# Side-chain changes in a nanobody designed against an SRPBCC domain-containing protein

Target, an SRPBCC domain-containing protein: MAEIALQVDVAAPRERLLAALDTREGLASWWTTELDRDGEDLLFTVPDAPQPLRLRRERADLERVAWRSVGVFPPAWQGTTVTWDFFDHPDGARQSLLLLRHLGWAVDAGPAVPVAAGRWAELVVRLKDYAQSGRPQPLFVPEPHPHPGVHAEAD

Starting nanobody, numbered sequentially along the chain: QVQLQESGGGLVQAGDSLRLSCAASGRTDSIASMGWFRQAPGKEREFVAGIYWLINYTHYADFVKGRFTISRDNVKNTVYLQMNSLKPEDTAVYYCAASLNRDRINEANDYAYWGQGTQVTVSS

Folding the sequences together gives this model.
Amino acid sequence: MAEIALQVDVAAPRERLLAALDTREGLASWWTTELDRDGEDLLFTVPDAPQPLRLRRERADLERVAWRSVGVFPPAWQGTTVTWDFFDHPDGARQSLLLLRHLGWAVDAGPAVPVAAGRWAELVVRLKDYAQSGRPQPLFVPEPHPHPGVHAEAD
Amino acid sequence: QVQLQESGGGLVQAGDSLRLSCAASGRTDSIASMGWFRQAPGKEREFVAGIYWLINYTHYADFVKGRFTISRDNVKNTVYLQMNSLKPEDTAVYYCAASLNRDRINEANDYAYWGQGTQVTVSS
């Protein structure tokens, strides 16, 4: 069974990683500026996609954030699970170890797995940089929704 | 509860090797990290090596890098400390410790479960 696993050191405490992964403001600061919620589902608008990526929040605490892919796009993601595990770093209380895993790929997922791994590599670097600096640099900046003036508020 | 049993200590000469073992029992599926600490007479307990269970991340005190290796056997729920090139200053009681959370693996206060210790004595 295929598995994606990426590990990075992050010069930020676990609380900053949790906020970056489990708030609208956090997610919009490193992934995409266009994020909506539907109950427990996060809807990420990304360029050239027929519909948003839909990830269901299943857990969010200082040890783990977990999402399940419940949308139809991308097809190979259906039913897979994304987990972010946080650990304190031995070098200091303001440092963390972060493990991303994307699990549950169907045996016939094929090239979808390495494509996703490449995208996760880009996203993890932006998440790390955001958690360390507090400065947003999202990978995607799609055109805004036609809303009165306000986007990406903290939830 | 987690119970820890160390073994493998003894009397050796400088330059020798020893392998310590720590077998975990009880709620072993809840273990997040394990570590080795040591305490010489009249000194405070000090960190030797630690390992996170999920990510197989290891960390070593500066004084033991290159000589000691921590490893684990997931089937046996056992952690090992391979100690090579032992010196008389390595003489101490070595303790195994386990934590159910992901706090710093080099901080003794972050470990809830401790073994009884095993004596390592290195003669010159």
């Amino acid at each position: 069974m295929a598995e994606i696993a990426l590990q990075v050191d992050v010069a930020a405490p676990r609380e900053r990683l949790l906020a970056a992964l489990d708030t609208r403001e956090g997610l919009a600061s490193w992934w995409t500026t266009e994020l909506d919620r539907d109950g427990e589902d996060l809807l990420f608008t990304v360029p050239d996609a027929p519909q948003p990526l839909r990830l269901r929040r299943e857990r969010a605490d200082l040890e783990r954030v977990a999402w399940r892919s419940v949308g139809v796009f991308p097809p190979a993601w259906q039913g897979t699970t994304v987990t972010w595990d946080f650990f304190d770093h031995p070098d200091g209380a303001r440092q963390s170890l972060l493990l991303l895993r994307h699990l549950g790929w169907a045996v016939d997922a094929g090239p979808a797995v390495p494509v996703a791994a490449g995208r996760w590599a880009e996203l993890v670097v932006r998440l790390k940089d955001y958690a360390q600096s507090g400065r947003p640099q999202p990978l995607f900046v799609p055109e805004p929704h036609p809303h009165p003036g306000v986007h990406a508020e903290a939830d | 509860q987690v119970q820890l049993q160390e073994s493998g200590g003894g009397l050796v000469q400088a330059g020798d090797s020893l392998r310590l073992s720590c077998a975990a029992s009880g709620r072993t599926d809840s273990i997040a990290s394990m570590g080795w600490f040591r305490q010489a007479p009249g000194k405070e307990r000090e960190f030797v090596a630690g390992i996170y269970w999920l990510i197989n991340y290891t960390h070593y005190a500066d004084f033991v890098k290159g000589r000691f290796t921590i490893s684990r056997d997931n089937v046996k729920n056992t952690v090992y400390l391979q100690m090579n090139s032992l010196k008389p200053e390595d003489t101490a009681v070595y303790y195994c410790a386990a934590s159910l959370n992901r706090d710093r693996i080099n901080e003794a206060n972050d470990y809830a479960y401790w073994g009884q210790g095993t004596q390592v004595t290195v003669s010159s």

All target–binder structures are models, and the binding outcomes are predictions drawn from them, not measurements.

## The CDR2 and CDR3 contacts

The first mutant is I55T/N101H. Binder Ile55 packs against target Gln7, Phe87, Leu97 and Leu99, while binder Asn101 only grazes target Glu63. The predicted effect on binding is unfavorable. Thr55 no longer reaches target Leu97, and His101 makes no lasting contact. Threonine probably covers this largely hydrophobic patch less well, although the changes are not tested separately.

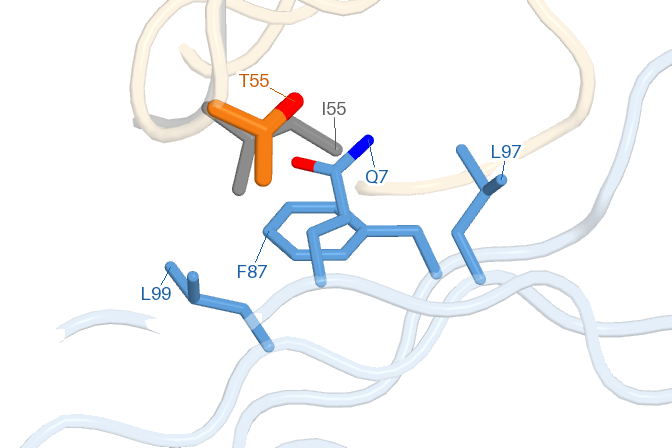
Close-up of I55T with target Gln7, Phe87, Leu97 and Leu99, showing the old side chain in gray, the new one in orange and target residues in blue. In every panel, a dashed line is a polar contact in that particular model; only those that persist from model to model count as bonds in the text.

R104W/I105V alters CDR3, where binder Arg104 lies against target Asp88 and Gly92 and hydrogen-bonds to the Pro90 backbone, and binder Ile105 rests on that proline. What the pair does is sharply reduce predicted binding. Trp104 touches only target Pro90, while Val105 and the unchanged binder Asn106 lose their hold on it. Binder Tyr57 gains contact with target His89, but this apparently cannot offset the looser grip on the loop.

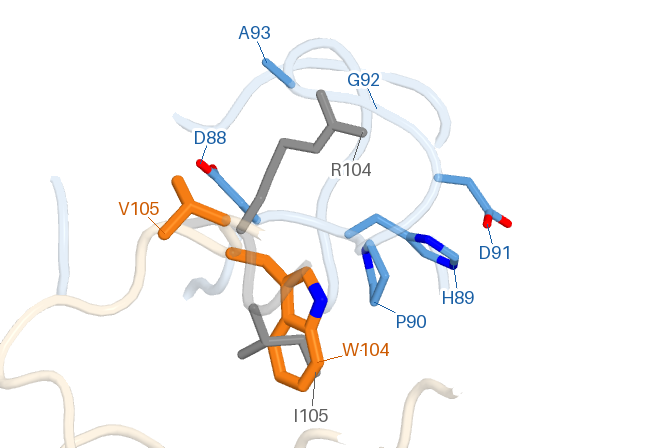
Close-up of R104W/I105V with the target segment from Asp88 to Ala93.

A32Q/E107I changes binder residues in CDR1 and CDR3 that have no steady target contact. In the models, it appears to boost binding, and it becomes the working design. Neither new residue engages the target consistently, so the contacts do not explain the gain.

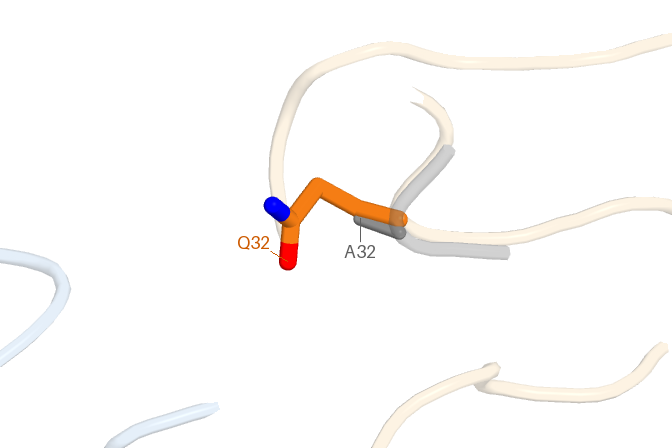
Close-up of A32Q, with no target residue near enough to draw.

Y52I/R104I replaces binder Tyr52, which packs on target Phe87 and Leu97 and hydrogen-bonds to the Asp88 backbone, and binder Arg104, now lying along target Asp88, His89, Pro90 and Gly92. The prediction is strongly unfavorable. No reliable bound arrangement emerges. Isoleucine offers neither a flat ring nor a side-chain hydrogen bond, so either change could be responsible.

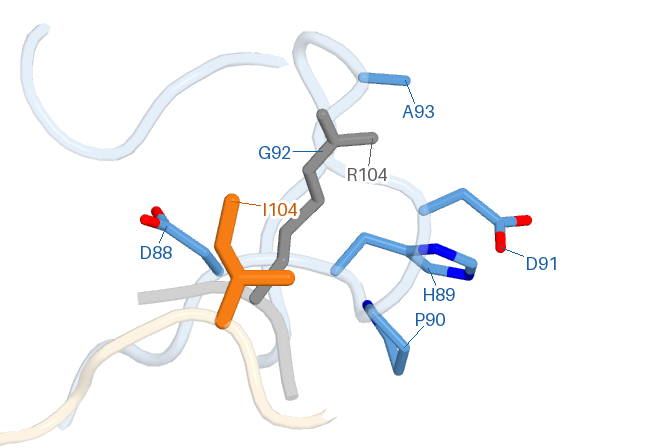
Close-up of R104I with the target segment from Asp88 to Ala93.

R102N/R104Q replaces binder Arg104 together with Arg102. The latter forms a salt bridge with target Asp85, packs on Glu63 and Phe87, and hydrogen-bonds to the backbones of Glu63, Phe86 and Asp88. The pair reduces predicted binding. Both amides still form hydrogen bonds, but the salt bridge is gone and binder Asp103 now sits near target Glu63, a like charge. Losing positive charge on this acidic surface is a likely cause.

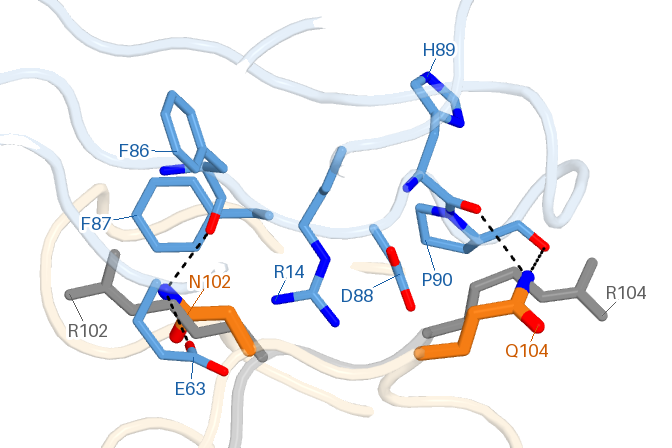
Close-up of R102N/R104Q with target Arg14, Glu63 and Phe86 through Pro90.

In I105M/D110N, binder Ile105 starts on target Pro90, and binder Asp110 has no regular contact. By the calculations, this mutant appears to strengthen binding, and it is carried forward. Met105 stays on the proline, and Asn110 remains uninvolved. Binder Arg104 trades packing on target His89 and Pro90 for hydrogen bonds to Asp88 and the Pro90 backbone. A better-seated loop or reduced negative charge may help, but neither change can be credited alone.

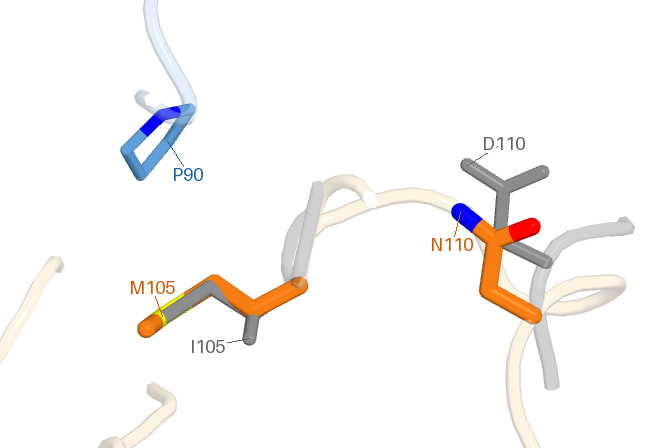
Close-up of I105M/D110N with target Pro90.

R102L changes only the binder arginine that pairs with target Asp85 and lies against Glu63 and Phe87. Its computed effect is highly unfavorable, and the complex has no dependable pose. Leucine can form neither the salt bridge nor side-chain hydrogen bonds, which suggests that this site needs more than hydrophobic bulk.

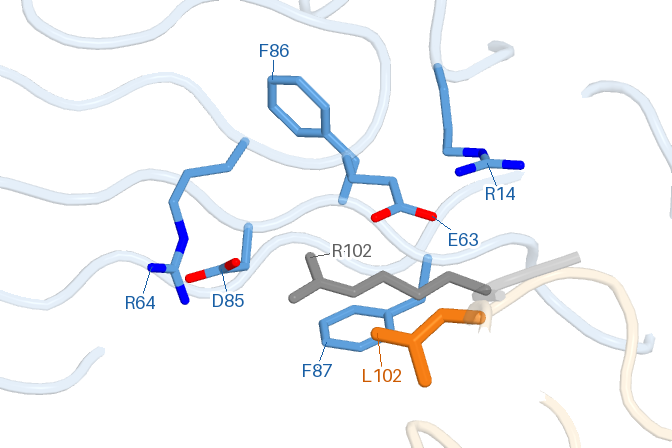
Close-up of R102L, laid onto the earlier design's pose, with target Arg14, Glu63, Arg64, Asp85, Phe86 and Phe87.

## The margins of the interface

W53L replaces a binder tryptophan in CDR2 that makes no persistent target contact. What it does is improve predicted binding, and it joins the working design. Leu53 also lacks steady contact, so any influence on its target-facing neighbors is conjecture.

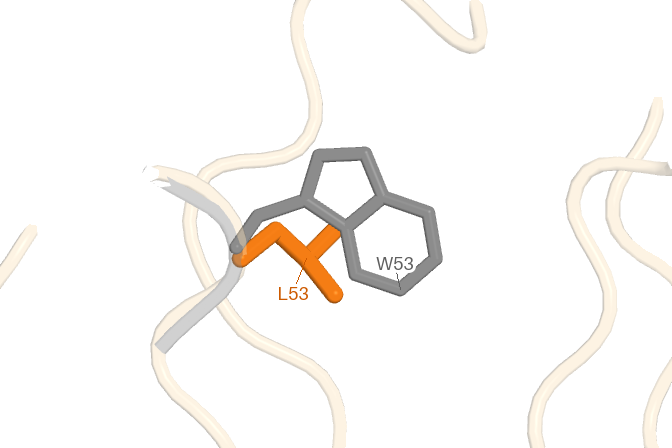
Close-up of W53L, with no target residue near enough to draw.

L53P/L100P puts proline at that position and at binder Leu100, which just brushes target Glu63. In the models, the pair appears neutral for binding and is not retained. Contacts at both positions are unchanged, suggesting that they tolerate a more constrained backbone.

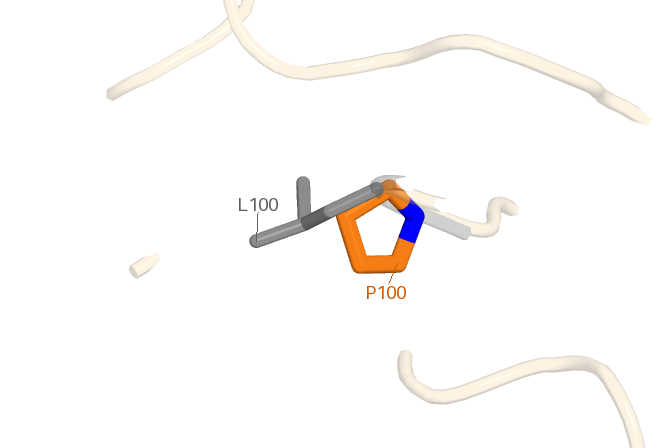
Close-up of L100P, with no target residue near enough to draw.

## CDR2 on the target's strands

Y52F removes the hydroxyl from binder Tyr52, which contacts target Phe87, Leu97 and the Asp88 backbone. Essentially no effect on binding is predicted, and tyrosine stays. Phe52 keeps the packing without the hydrogen bond, so the ring appears to matter more than the hydroxyl.

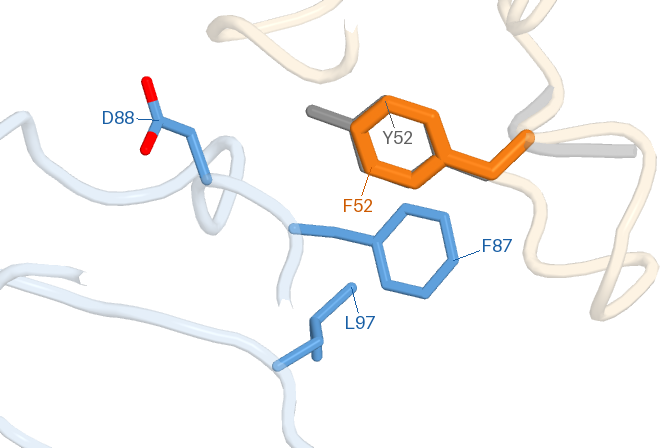
Close-up of Y52F with target Phe87, Asp88 and Leu97.

Y52S/I55L changes the same tyrosine along with binder Ile55, now resting on target Phe87, Leu97 and Leu99. Together they lower predicted binding. Leu55 keeps those contacts and adds target Gln7, but Ser52 scarcely reaches Phe87. Binder Leu54 gains contact with target Leu99, while the backbone of binder Arg104 loses its hydrogen bond to target Asp88. The missing ring is the likelier cause.

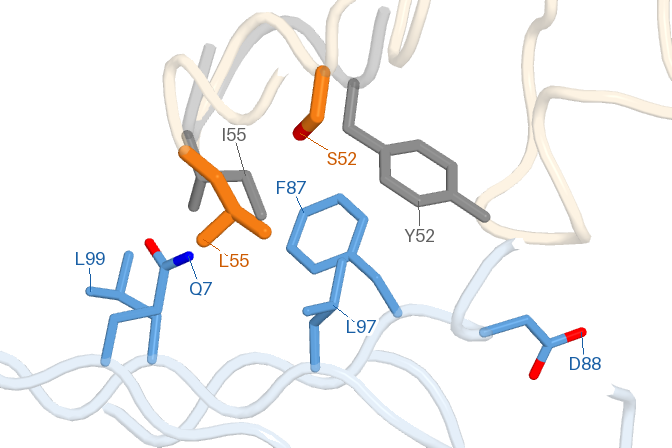
Close-up of Y52S/I55L with target Gln7, Phe87, Asp88, Leu97 and Leu99.

Y57F alters binder Tyr57, which hydrogen-bonds to target His89 and packs on Pro90 and Leu97. According to the calculations, it appears to leave binding about the same, and it is not adopted. Phe57 preserves the packing, so this hydrogen bond also seems dispensable.

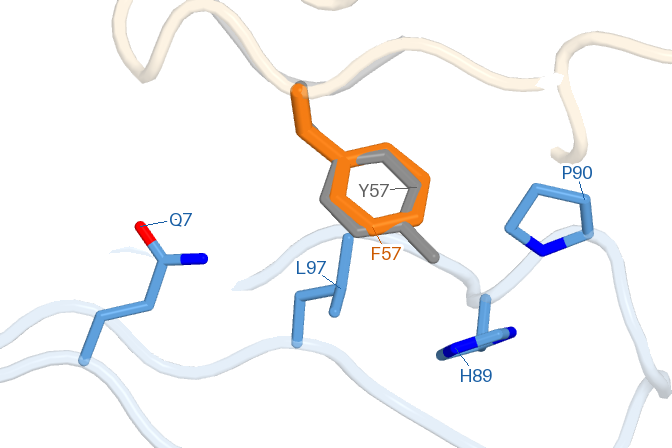
Close-up of Y57F with target Gln7, His89, Pro90 and Leu97.

L54V shortens binder Leu54, which lies across target Asp85 and Phe87. The predicted result is unfavorable. Val54 touches only the phenylalanine, suggesting that the position needs enough length to span both residues.

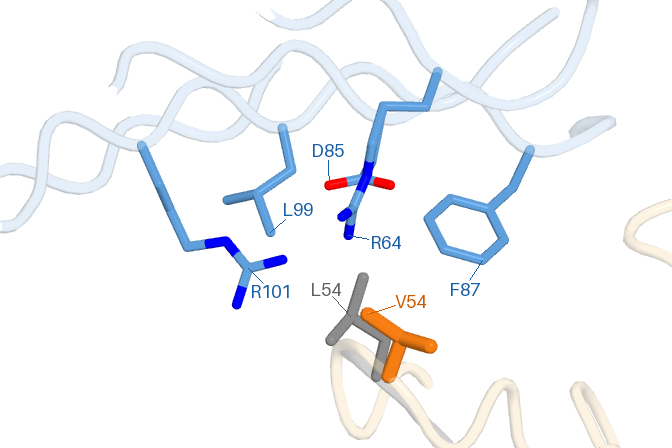
Close-up of L54V with target Arg64, Asp85, Phe87, Leu99 and Arg101.

## Charged sites and the adjoining hydrophobic patch

R102L/D103R changes the binder residues that form salt bridges with target Asp85 and Arg14, respectively. What this does is greatly weaken predicted binding. Leu102 packs on target Phe86 and Phe87, but both bridges vanish, and Arg103 puts its positive charge against target Arg14. Binder Leu54 shifts from target Asp85 to Leu99 and Arg101. Because R102L alone is already very costly, the share due to charge reversal is unclear.

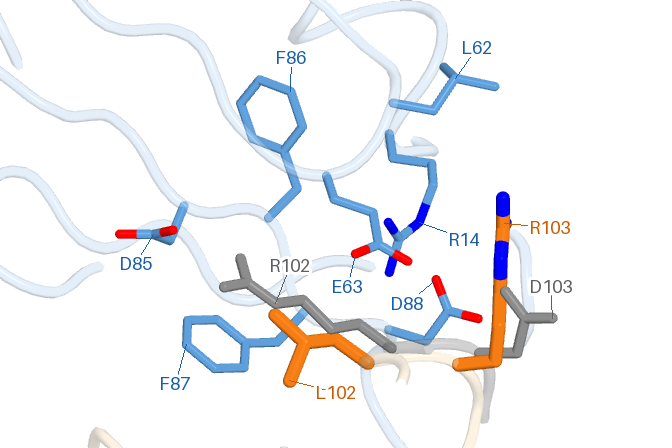
Close-up of R102L/D103R with target Arg14, Glu63 and Asp85 through Asp88.

Y52A/L100R replaces binder Tyr52, seated on target Phe87 and Leu97, and binder Leu100, marginally in contact with target Glu63. In the models, it appears to compromise binding severely, and no trustworthy pose results. Loss of the ring would fit the other mutants at position 52, though Arg100 may contribute.

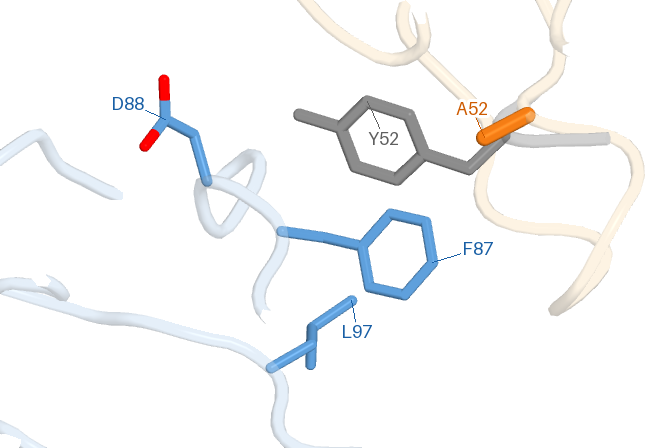
Close-up of Y52A with target Phe87, Asp88 and Leu97.

L54M/N101Q changes binder Leu54, on target Asp85 and Phe87, and binder Asn101, at the edge of target Glu63. The computed effect is negligible, and the working design stands. Gln101 stays peripheral, and Met54 keeps both of leucine's partners, consistent with a need for reach that valine cannot meet.

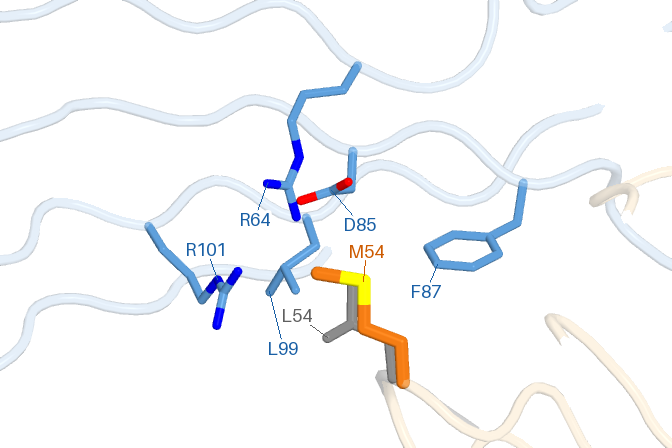
Close-up of L54M with target Arg64, Asp85, Phe87, Leu99 and Arg101.

Y57D/N101S replaces binder Tyr57, which contacts target His89, Pro90 and Leu97, and the peripheral binder Asn101. The pair cuts predicted binding substantially. Asp57 still touches target Leu97 and hydrogen-bonds to Gln7, but leaves His89 and Pro90. Ser101 still only skims target Glu63, so exchanging a ring for a short, charged side chain is the more plausible cause.

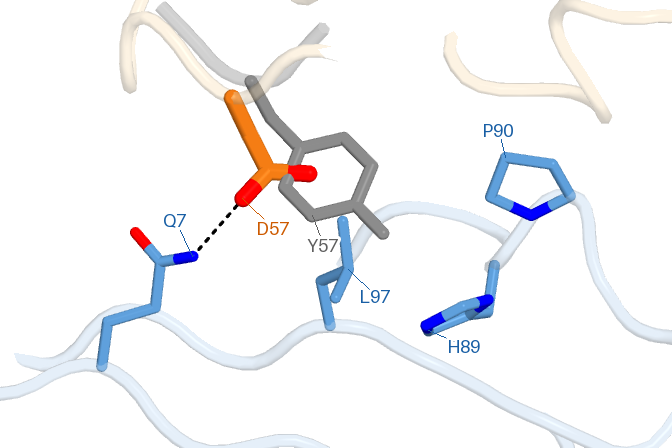
Close-up of Y57D with target Gln7, His89, Pro90 and Leu97.

D103Y/R104S changes binder Asp103, salt-bridged to target Arg14, and binder Arg104, which extends over target Asp88, Gly92 and Ala93 and hydrogen-bonds to the Pro90 backbone. By the calculations, it appears to impair binding. Tyr103 packs on target Arg14 without pairing its charge, and Ser104 retains only a backbone hydrogen bond to target Asp88. Either loss could account for the decline.

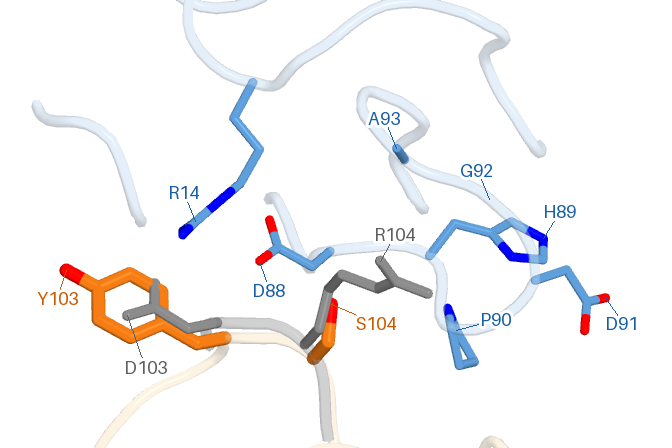
Close-up of D103Y/R104S with target Arg14 and Asp88 through Ala93.

## The complex as a whole

The best design carries A32Q/W53L/I105M/E107I/D110N. It is predicted to bind far better than the starting nanobody, and its interface is modeled with confidence.

Final sequence: QVQLQESGGGLVQAGDSLRLSCAASGRTDSIQSMGWFRQAPGKEREFVAGIYLLINYTHYADFVKGRFTISRDNVKNTVYLQMNSLKPEDTAVYYCAASLNRDRMNIANNYAYWGQGTQVTVSS

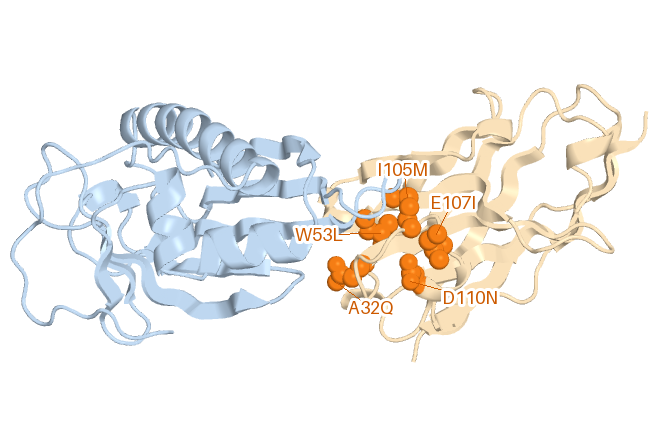
The final complex, with the target in pale blue, the binder in pale orange and side chains that differ from the start as orange spheres.

## What the target asks of a binder

Over target Phe87, Leu97, Leu99 and Pro90, the predictions favor a hydrophobic CDR2. Binder positions 52 and 57 suit aromatic rings, with either hydroxyl dispensable on its own. Position 54 suits leucine or methionine, long enough to reach target Asp85, and isoleucine remains the best-supported choice at 55.

In CDR3, the predictions favor binder Arg102 paired with target Asp85, Asp103 opposite target Arg14, and Arg104 along the loop beginning after target Asp88. Only the first of these is tested in isolation. Binder His59, Met105 and Asn106 complete the contact around target Pro90.

The models argue against nonaromatic residues at 52 or 57, a shortened side chain at 54, and giving up the CDR3 salt bridges or Arg104. Among the retained changes, only Met105 steadily touches the target, so positions bordering the interface merit exploration while these central contacts are preserved.